Lecture notes: redesigning a minibinder against the repressor ComR

The target is ComR, an HTH-type transcriptional repressor from Rhodobacterales; the chain used may be a single domain of it. Repressors of this type bind DNA and turn genes down.

Target sequence: MPDQQKRQALGRPVGFDRETVLEIAMEFLWNGGFEETPVGDLIDAMGLSRSSFYAAFGSKRGVLIGALRLYSARCIELLVDINRRDDERRIKLRDMIFGLAVVGDERGCFMANCISGQARHDPEIRQIAAEHNAAVEHFLTNLLSDDGSGSRPARARVLISAAYGATLLRAAGTHRAEIEEMLDALVDRV

The binder is a 63-residue minibinder.

Starting design: MAKLTDEELEELAGKLLNDKEAFESARQELAKKLGVKPEELTMDDVFNFMYDKLVEFYGKADD

Backbone model:
């Protein structure tokens, strides 16, 4: 295939797959940090021309928003897959929390990083984070037993808080086995 | 009028690319200046032209 012959005059650039370029951007920003990443480096990593980048995403912030939505969708896919398994509720609950806690390993949680950074001053990012947390709460609530020990949504929020805390411990060097032990202990008592 | 950073100017140029009337107007003007048919211009050509016009209007804050 000719390398540059696919480019056409105005209005017909070589197409890109939005999800593919956002996945690259998500990984790049996750590794390097949003504020720390120059927009030019991000554009280069995504393999886009400047015109295509700005026309499609508007800004580095627009890419971050798309990347956060992709990240959330991937987390929810994980929860859906676990929920569909023919396993006991407690096993599913534990696997959901552990999966979320180690998704980024030493990089921490992409969502948590944005919550502490950009959501403070950006209502759209704050809303994305809130919707993500509500979706996770829904999955966890449905797996918690109705045993009278407290409201199931409140107990789910304890687990979500612990998962976020676990991502910080993981990023700070706590081994996965220690995270697993911590979360096992918590799941037994929720 | 306050000058804009390079990134701010690029973001505005991107918004203009998505503005159908602004895009077509810039495309026709650039084609006339270059002596080419509008359909021979790439999106990058029009983007750079719009960026240059925005620099003229707002001024550039730094390199």
């Amino acid at each position: 295939m000719p390398d540059q012959q696919k480019r056409q005059a105005l209005g017909r650039p070589v197409g890109f797959d939005r999800e593919t370029v956002l996945e690259i951007a998500m990984e790049f920003l996750w590794n390097g940090g949003f504020e720390e990443t120059p927009v030019g480096d991000l554009i280069d990593a995504m393999g886009l021309s400047r015109s295509s980048f700005y026309a499609a995403f508007g800004s580095k912030r627009g890419v971050l928003i798309g990347a956060l939505r992709l990240y959330s969708a991937r987390c929810i896919e994980l929860l859906v897959d676990i929920n569909r398994r023919d396993d006991e509720r407690r096993i599913k609950l534990r696997d959901m929390i552990f999966g979320l806690a180690v998704v980024g390993d030493e990089r921490g949680c992409f969502m948590a990083n944005c919550i502490s950074g950009q959501a403070r001053h950006d209502p759209e990012i704050r809303q994305i984070a809130a919707e993500h947390n509500a979706a996770v709460e829904h999955f966890l609530t449905n797996l918690l037993s109705d045993d009278g020990s407290g409201s199931r949504p409140a107990r789910a929020r304890v687990l979500i808080s612990a998962a976020y805390g676990a991502t910080l411990l993981r990023a700070a060097g706590t081994h996965r086995a220690e995270i697993e032990e911590m979360l096992d202990a918590l799941v037994d008592r929720v | 009028m306050a000058k804009l950073t390079d990134e701010e100017l690029e973001e505005l140029a991107g918004k203009l690319l998505n503005d159908k009337e602004a895009f077509e107007s810039a495309r026709q003007e650039l084609a006339k200046k270059l002596g080419v048919k509008p359909e021979e211009l790439t999106m990058d050509d029009v983007f750079n032209f719009m960026y240059d016009k925005l620099v003229e209007f707002y001024g550039k804050a730094d390199d």

Every structure and effect below was computed, not measured: each effect reflects how a structure prediction model scored the interface.

The starting design was modelled with three helices, two of which did most of the work. Along helix 1, binder Glu7 lay against target Val39, Glu10 paired with Arg50 and hydrogen-bonded to Tyr54, Glu11 covered Tyr54 and Ser59, and Asn18 held the backbone of Ala55. On helix 3, Met43, Asp44 and Phe47 met the target's serine-rich stretch around Ser51, with Phe47 also reaching Arg50 and Tyr54. Phe23, Arg27, Leu41 and Val46 gathered around target Leu10. Each trial below is compared with the parent, the best design up to that point.

Trial 1. The change was p.Glu11His, on helix 1. Glu11 had rested against target Tyr54 and Ser59. The predicted effect was strongly negative, and the parent was kept. The model could not settle on a trustworthy placement for the variant, so there are no new contacts to read. One possibility is that the bulkier histidine ring fits poorly here.

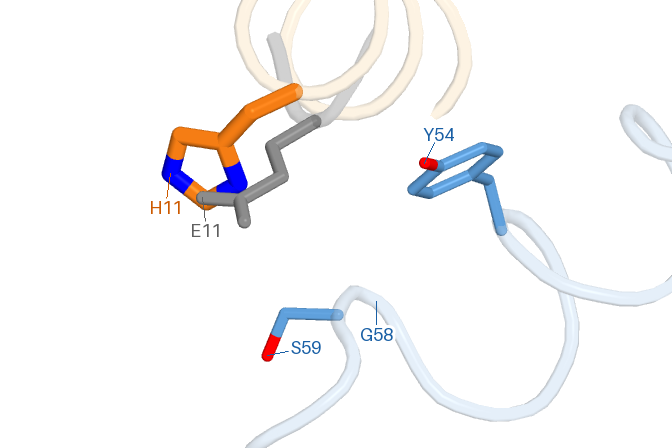
p.Glu11His, with the old side chain in gray, the new one in orange and target residues Tyr54, Gly58 and Ser59 in blue. Throughout, dashed lines are the polar contacts of just the one model drawn; the text counts only contacts that most of the models share.

Trial 2. Two helix 1 changes were made together: p.Glu7Met and p.Gly14Ile. Glu7 had lain against target Val39, while Gly14 only grazed Tyr54. The pair was predicted to destabilize the complex strongly, so neither was carried forward. Again no reliable arrangement emerged. Replacing the smallest residue with a branched one may have caused crowding, but the two effects cannot be separated.

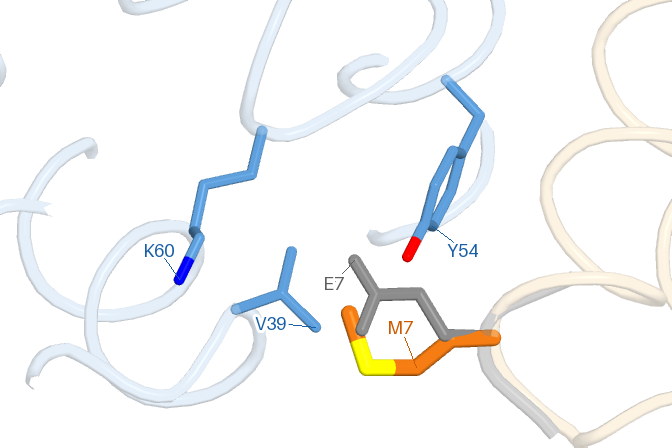
p.Glu7Met laid onto the earlier design's pose, near target Val39, Tyr54 and Lys60.

Trial 3. Here p.Asn18Lys, at the end of helix 1, was combined with p.Glu56Lys on helix 3. The Asn18 side chain had hydrogen-bonded to the backbone of target Ala55 and packed on that residue; Glu56 had no lasting contact. The predicted effect was negative, though not drastic, and the parent stood. Lys18 still touched Ala55 but no longer made the hydrogen bond, a plausible cause of the loss.

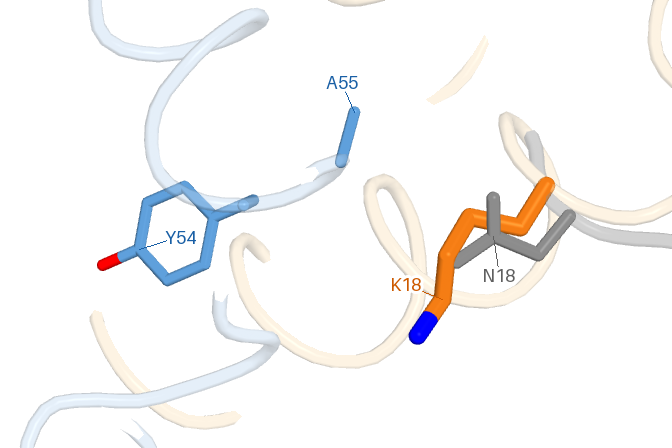
p.Asn18Lys beside target Tyr54 and Ala55.

Trial 4. The changes were p.Glu10Val on helix 1 and p.Glu39Leu in a loop. Glu10 had formed a salt bridge with target Arg50 and a hydrogen bond to Tyr54; Glu39 made only a glancing contact with Ala9. Together they were predicted to destabilize the complex by a wide margin, and the parent was retained. No dependable pose was found. Valine is small and uncharged, so it could replace neither the charge pairing nor much of the contact surface.

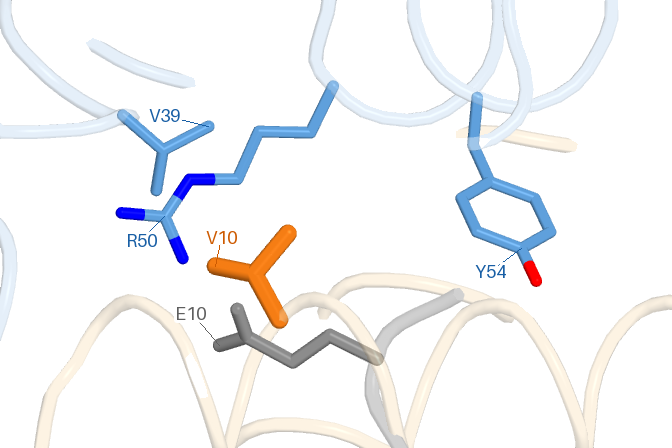
p.Glu10Val with target Val39, Arg50 and Tyr54.

Trial 5. A single change, p.Met43Gln, was made on helix 3, where Met43 had packed against target Ser51 and Ser52. It was predicted to stabilize the complex, and the variant became the new parent. Gln43 hydrogen-bonded to Ser51 and touched Gly11 as well, although Phe23 lost its contact with Leu10. A polar side chain probably suits a serine-lined surface better than a greasy one.

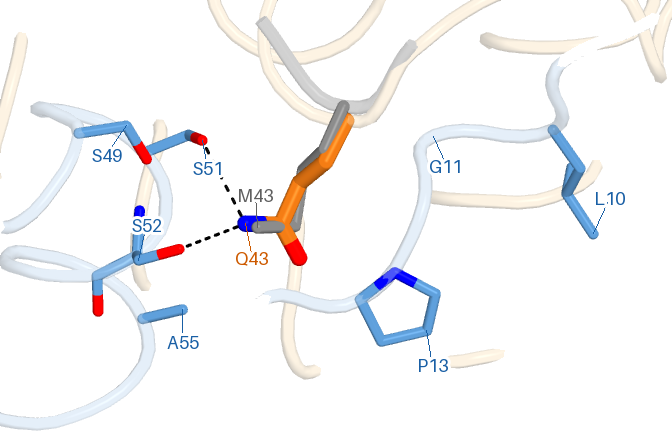
p.Met43Gln among target Leu10, Gly11, Pro13, Ser49, Ser51, Ser52 and Ala55.

Trial 6. This trial joined p.Glu7Lys on helix 1 with p.Phe47Leu on helix 3. Glu7 still lay on target Val39, and Phe47 packed on Ser51 and Tyr54. The predicted effect was strongly negative; both changes were dropped. The model gave no pose worth interpreting. Lysine reverses the charge at 7 and leucine removes an aromatic ring at 47, and either could be to blame.

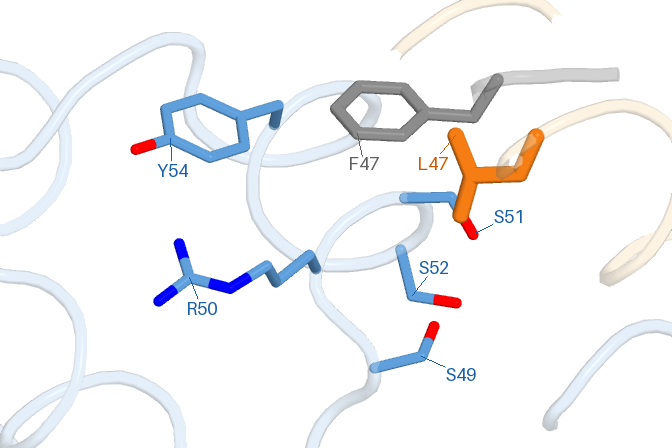
p.Phe47Leu laid onto the earlier design's pose, near target Ser49, Arg50, Ser51, Ser52 and Tyr54.

Trial 7. Two helix 1 positions changed: p.Glu7Phe, where the glutamate packed on target Val39, and p.Asn18Ile, where the asparagine bonded to the backbone of Ala55. A large destabilization was predicted, and the parent remained. Without a credible pose, contacts cannot explain the result. Isoleucine's side chain cannot hydrogen-bond, however, so that link to Ala55 could not have survived.

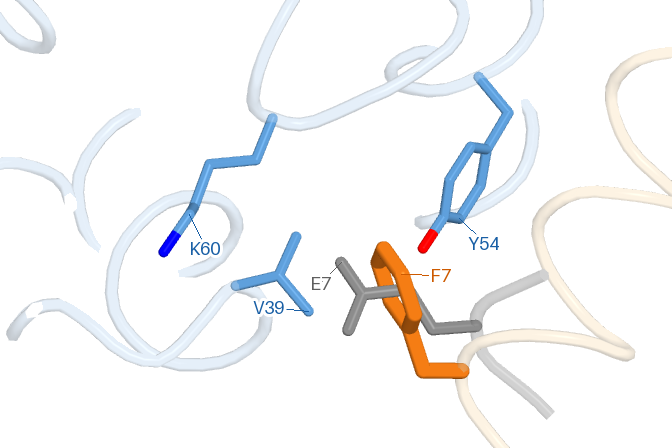
p.Glu7Phe with target Val39, Tyr54 and Lys60.

Trial 8. The changes were p.Glu10Met and p.Gly14Ile, both on helix 1. Glu10 held target Arg50 by a salt bridge and Tyr54 by a hydrogen bond; Gly14 skimmed Tyr54 and Ala55. The complex was predicted to be far less stable, so the parent stayed. Once more the model was unsure where the binder sat. Methionine gives up the charge at 10 and isoleucine adds bulk at 14, and this pair cannot tell us which mattered.

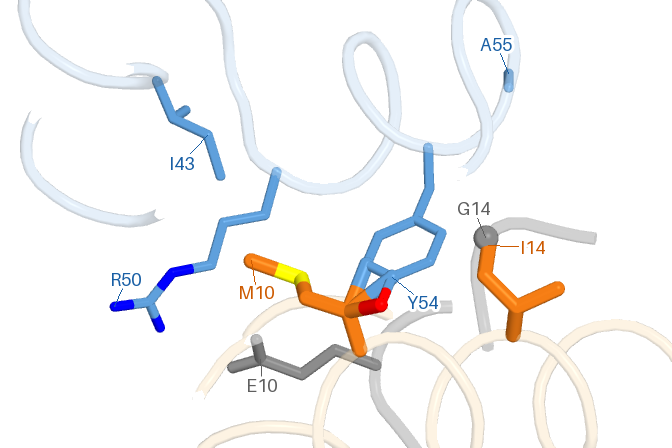
p.Glu10Met and p.Gly14Ile around target Ile43, Arg50, Tyr54 and Ala55.

Trial 9. Here p.Glu7Asp on helix 1 accompanied p.Arg27Asn on helix 2. Glu7 packed on target Val39 and Arg27 on Leu10. The predicted effect was strongly negative, and neither change was kept. This time there was a pose to read, but it had shifted. Asp7 made a salt bridge with Lys60 and bonded to the backbone of Val39, yet Glu10 lost its hydrogen bond to Tyr54, Glu11 its packing there, and Asn27 had no steady contact. New polar contacts apparently did not repay the disturbed contacts around Tyr54.

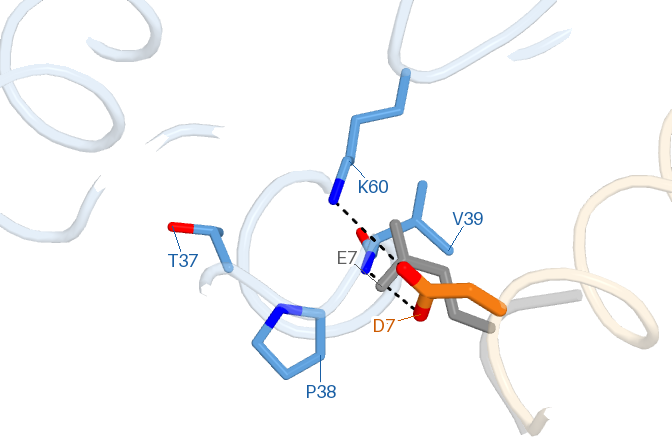
p.Glu7Asp, with the old binder laid onto the new pose, near target Thr37, Pro38, Val39 and Lys60.

Trial 10. Two loop changes were tried: p.Glu40Asp and p.Thr42Glu. Glu40 had brushed target Leu10, and Thr42 had brushed Leu10 and Gly11. The predicted effect was neutral, and the parent was left as it was. Asp40 lost its slight contact, while Glu42 lightly met Arg7 and Gln8. Neither residue had much contact to lose, which fits the flat result.

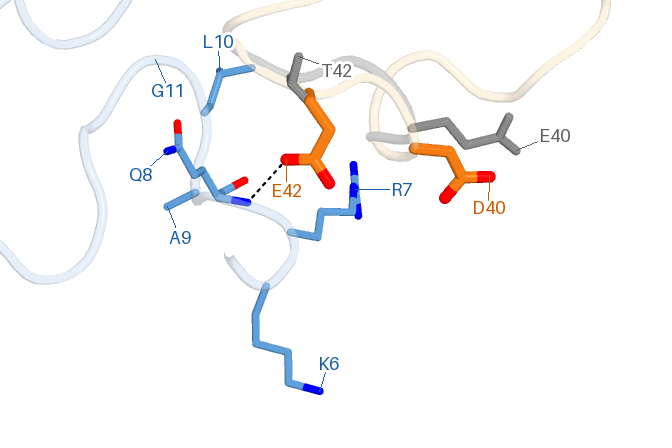
p.Thr42Glu and p.Glu40Asp with target Lys6, Arg7, Gln8, Ala9, Leu10 and Gly11.

Trial 11. p.Glu40Asp returned, now beside p.Gln43Glu on helix 3. Gln43 hydrogen-bonded to target Ser51 and packed on it and Gly11. The pair was predicted to destabilize the complex severely, and the parent held. The pose moved, and Glu43 kept only a faint touch on Ser51. Since p.Glu40Asp was part of a neutral pair in trial 10, suspicion falls on the negative charge at 43, though this is not proof.

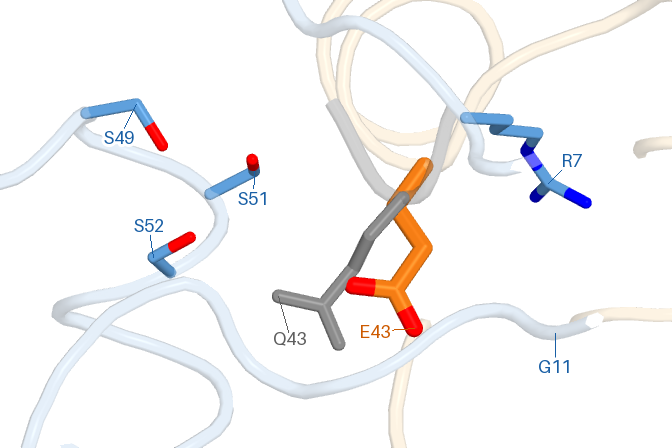
p.Gln43Glu near target Arg7, Gly11, Ser49, Ser51 and Ser52.

Trial 12. p.Glu10Trp on helix 1 was paired with p.Arg27Asn on helix 2. Glu10 had its salt bridge to target Arg50 and hydrogen bond to Tyr54; Arg27 packed on Leu10. This combination was predicted to stabilize the complex, and both changes entered the new parent. Trp10 packed on Arg50 and Tyr54, Glu7 moved from Val39 to hydrogen-bond with Tyr54, and Phe23 regained Leu10. The broad aromatic surface of tryptophan may have outweighed the lost salt bridge, but the share owed to Asn27 is unknown.

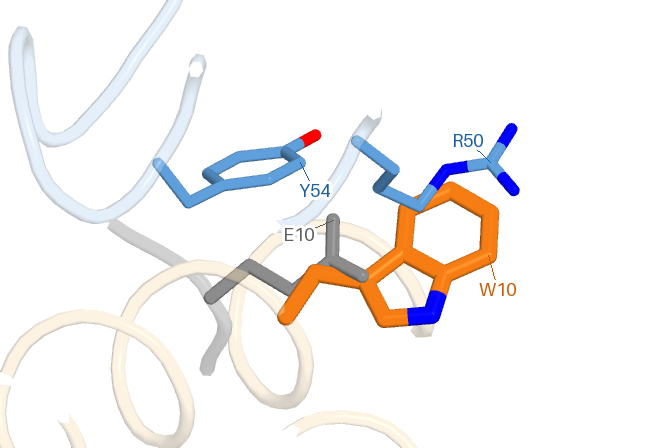
p.Glu10Trp with target Arg50 and Tyr54.

Trial 13. p.Glu7Trp was tested alone on helix 1. In this parent, Glu7 hydrogen-bonded to target Tyr54 and packed against it. The predicted effect was strongly negative, and the glutamate stayed. The variant had no pose that could be trusted. Tryptophan is much larger and lacks the negative charge, so it is a poor stand-in for glutamate.

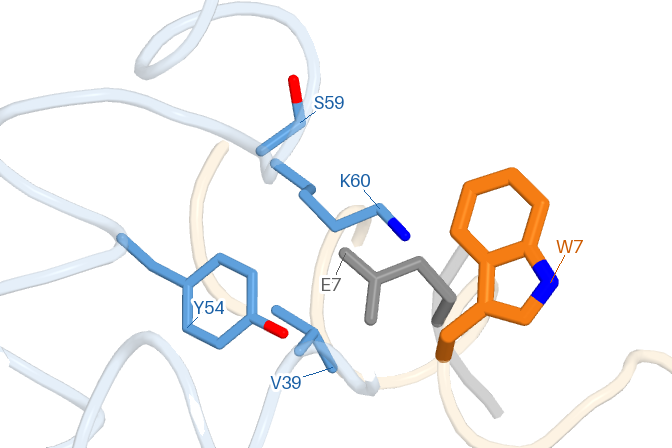
p.Glu7Trp with target Val39, Tyr54, Ser59 and Lys60.

Trial 14. The changes were p.Leu17Asn on helix 1 and p.Glu24Ser on helix 2. Leu17 made light contact with target Ser51 and Ala55; Glu24 made none that lasted. A large loss of stability was predicted, and the parent was unchanged. Asn17 only grazed Ala55, Glu7 lost Tyr54, and Asn18 no longer packed on Ala55. Swapping a greasy residue for a polar one at 17 may have unsettled helix 1, but the contacts do not show how.

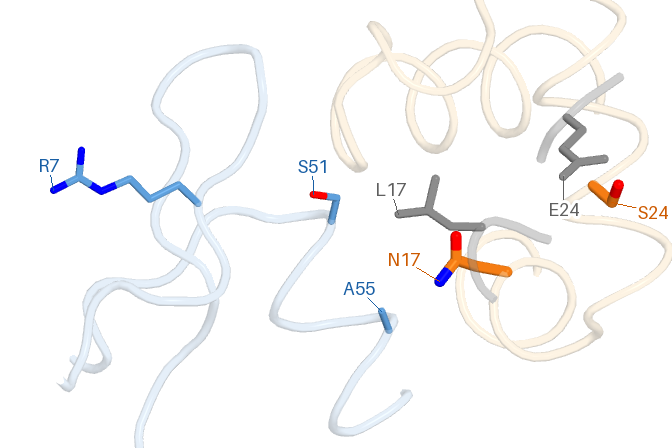
p.Leu17Asn and p.Glu24Ser with target Arg7, Ser51 and Ala55.

Trial 15. p.Glu11Gln on helix 1 was combined with p.Phe23Thr on helix 2. Glu11 packed on target Tyr54 and Ser59, and Phe23 on Leu10. The predicted effect was positive, and both changes joined the parent. Gln11 and Thr23 kept those same contacts, and Gln43 gained packing on Gln8, while Asn18 lost its packing on Ala55. Glutamine is close to glutamate in size, which probably helped preserve the fit at 11; the gain itself cannot be assigned to either change.

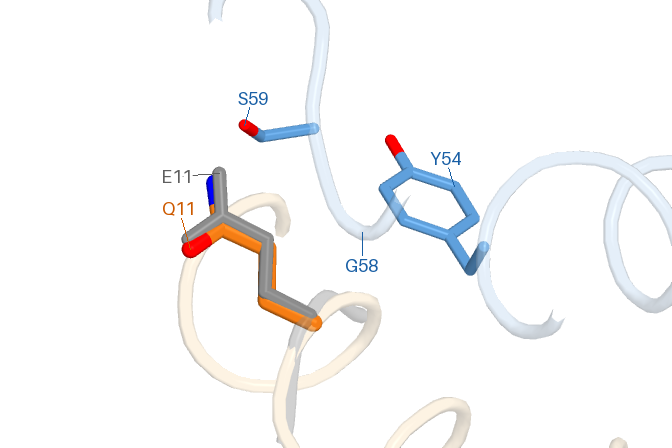
p.Glu11Gln with target Tyr54, Gly58 and Ser59.

Trial 16. p.Gly14Ala was made alone on helix 1, where Gly14 had barely met target Tyr54 and Ala55. It was predicted to destabilize the complex strongly, and the glycine was kept. Ala14 packed on Tyr54, but the pose shifted: Gln11 lost Tyr54 and Ser59, and Asn18 lost its hydrogen bond to the backbone of Ala55. Even one added methyl group seems to be too much bulk at this spot.

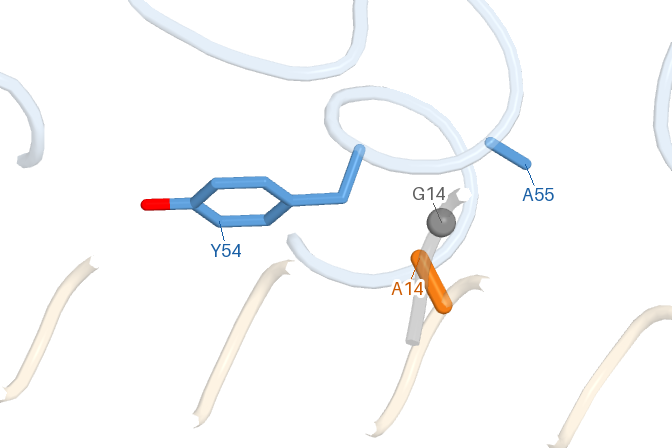
p.Gly14Ala beside target Tyr54 and Ala55.

The best design overall was therefore the trial 15 variant, which carries p.Glu10Trp, p.Glu11Gln, p.Phe23Thr, p.Arg27Asn and p.Met43Gln. It was predicted to be far better than the starting design, with a confidently modelled interface.

Final design: MAKLTDEELWQLAGKLLNDKEATESANQELAKKLGVKPEELTQDDVFNFMYDKLVEFYGKADD

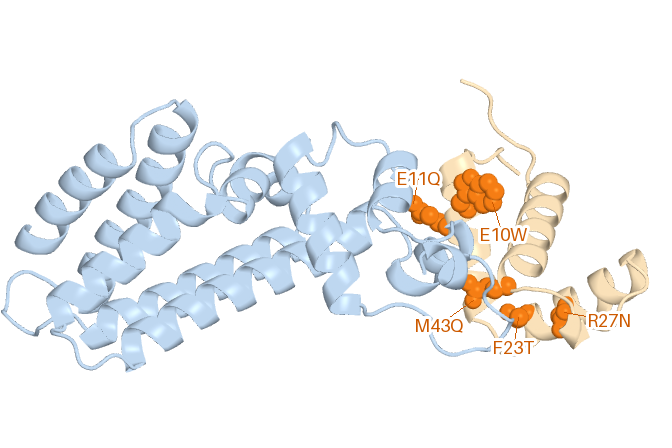
The whole final complex, with the target in pale blue, the binder in pale orange and the side chains that differ from the start as orange spheres.

What does this target want from a binder? The predictions favor a helix 1 that fits closely around target Tyr54. Position 7 should stay glutamate: all five replacements did badly, though only tryptophan was tested alone. Position 10 appears to want a broad aromatic residue over Arg50 and Tyr54; valine and methionine failed there, and tryptophan succeeded, always with a partner change. Position 11 accepts glutamate or glutamine but not histidine. Position 14 should remain glycine, since even alanine was costly. Asparagine is favored at 18 for its bond to the backbone of Ala55, and leucine at 17, both on evidence from paired changes.

On helix 3, position 43 calls for an uncharged polar side chain facing Ser51 and Ser52. Glutamine beat methionine there, and glutamate looked harmful. Phe47 is best kept, although its only replacement was tested alongside a change at 7. Around Leu10, threonine at 23 and asparagine at 27 were both compatible with improvement. Above all, the predictions advise against adding bulk at 14, negative charge at 43, or any substitution at 7.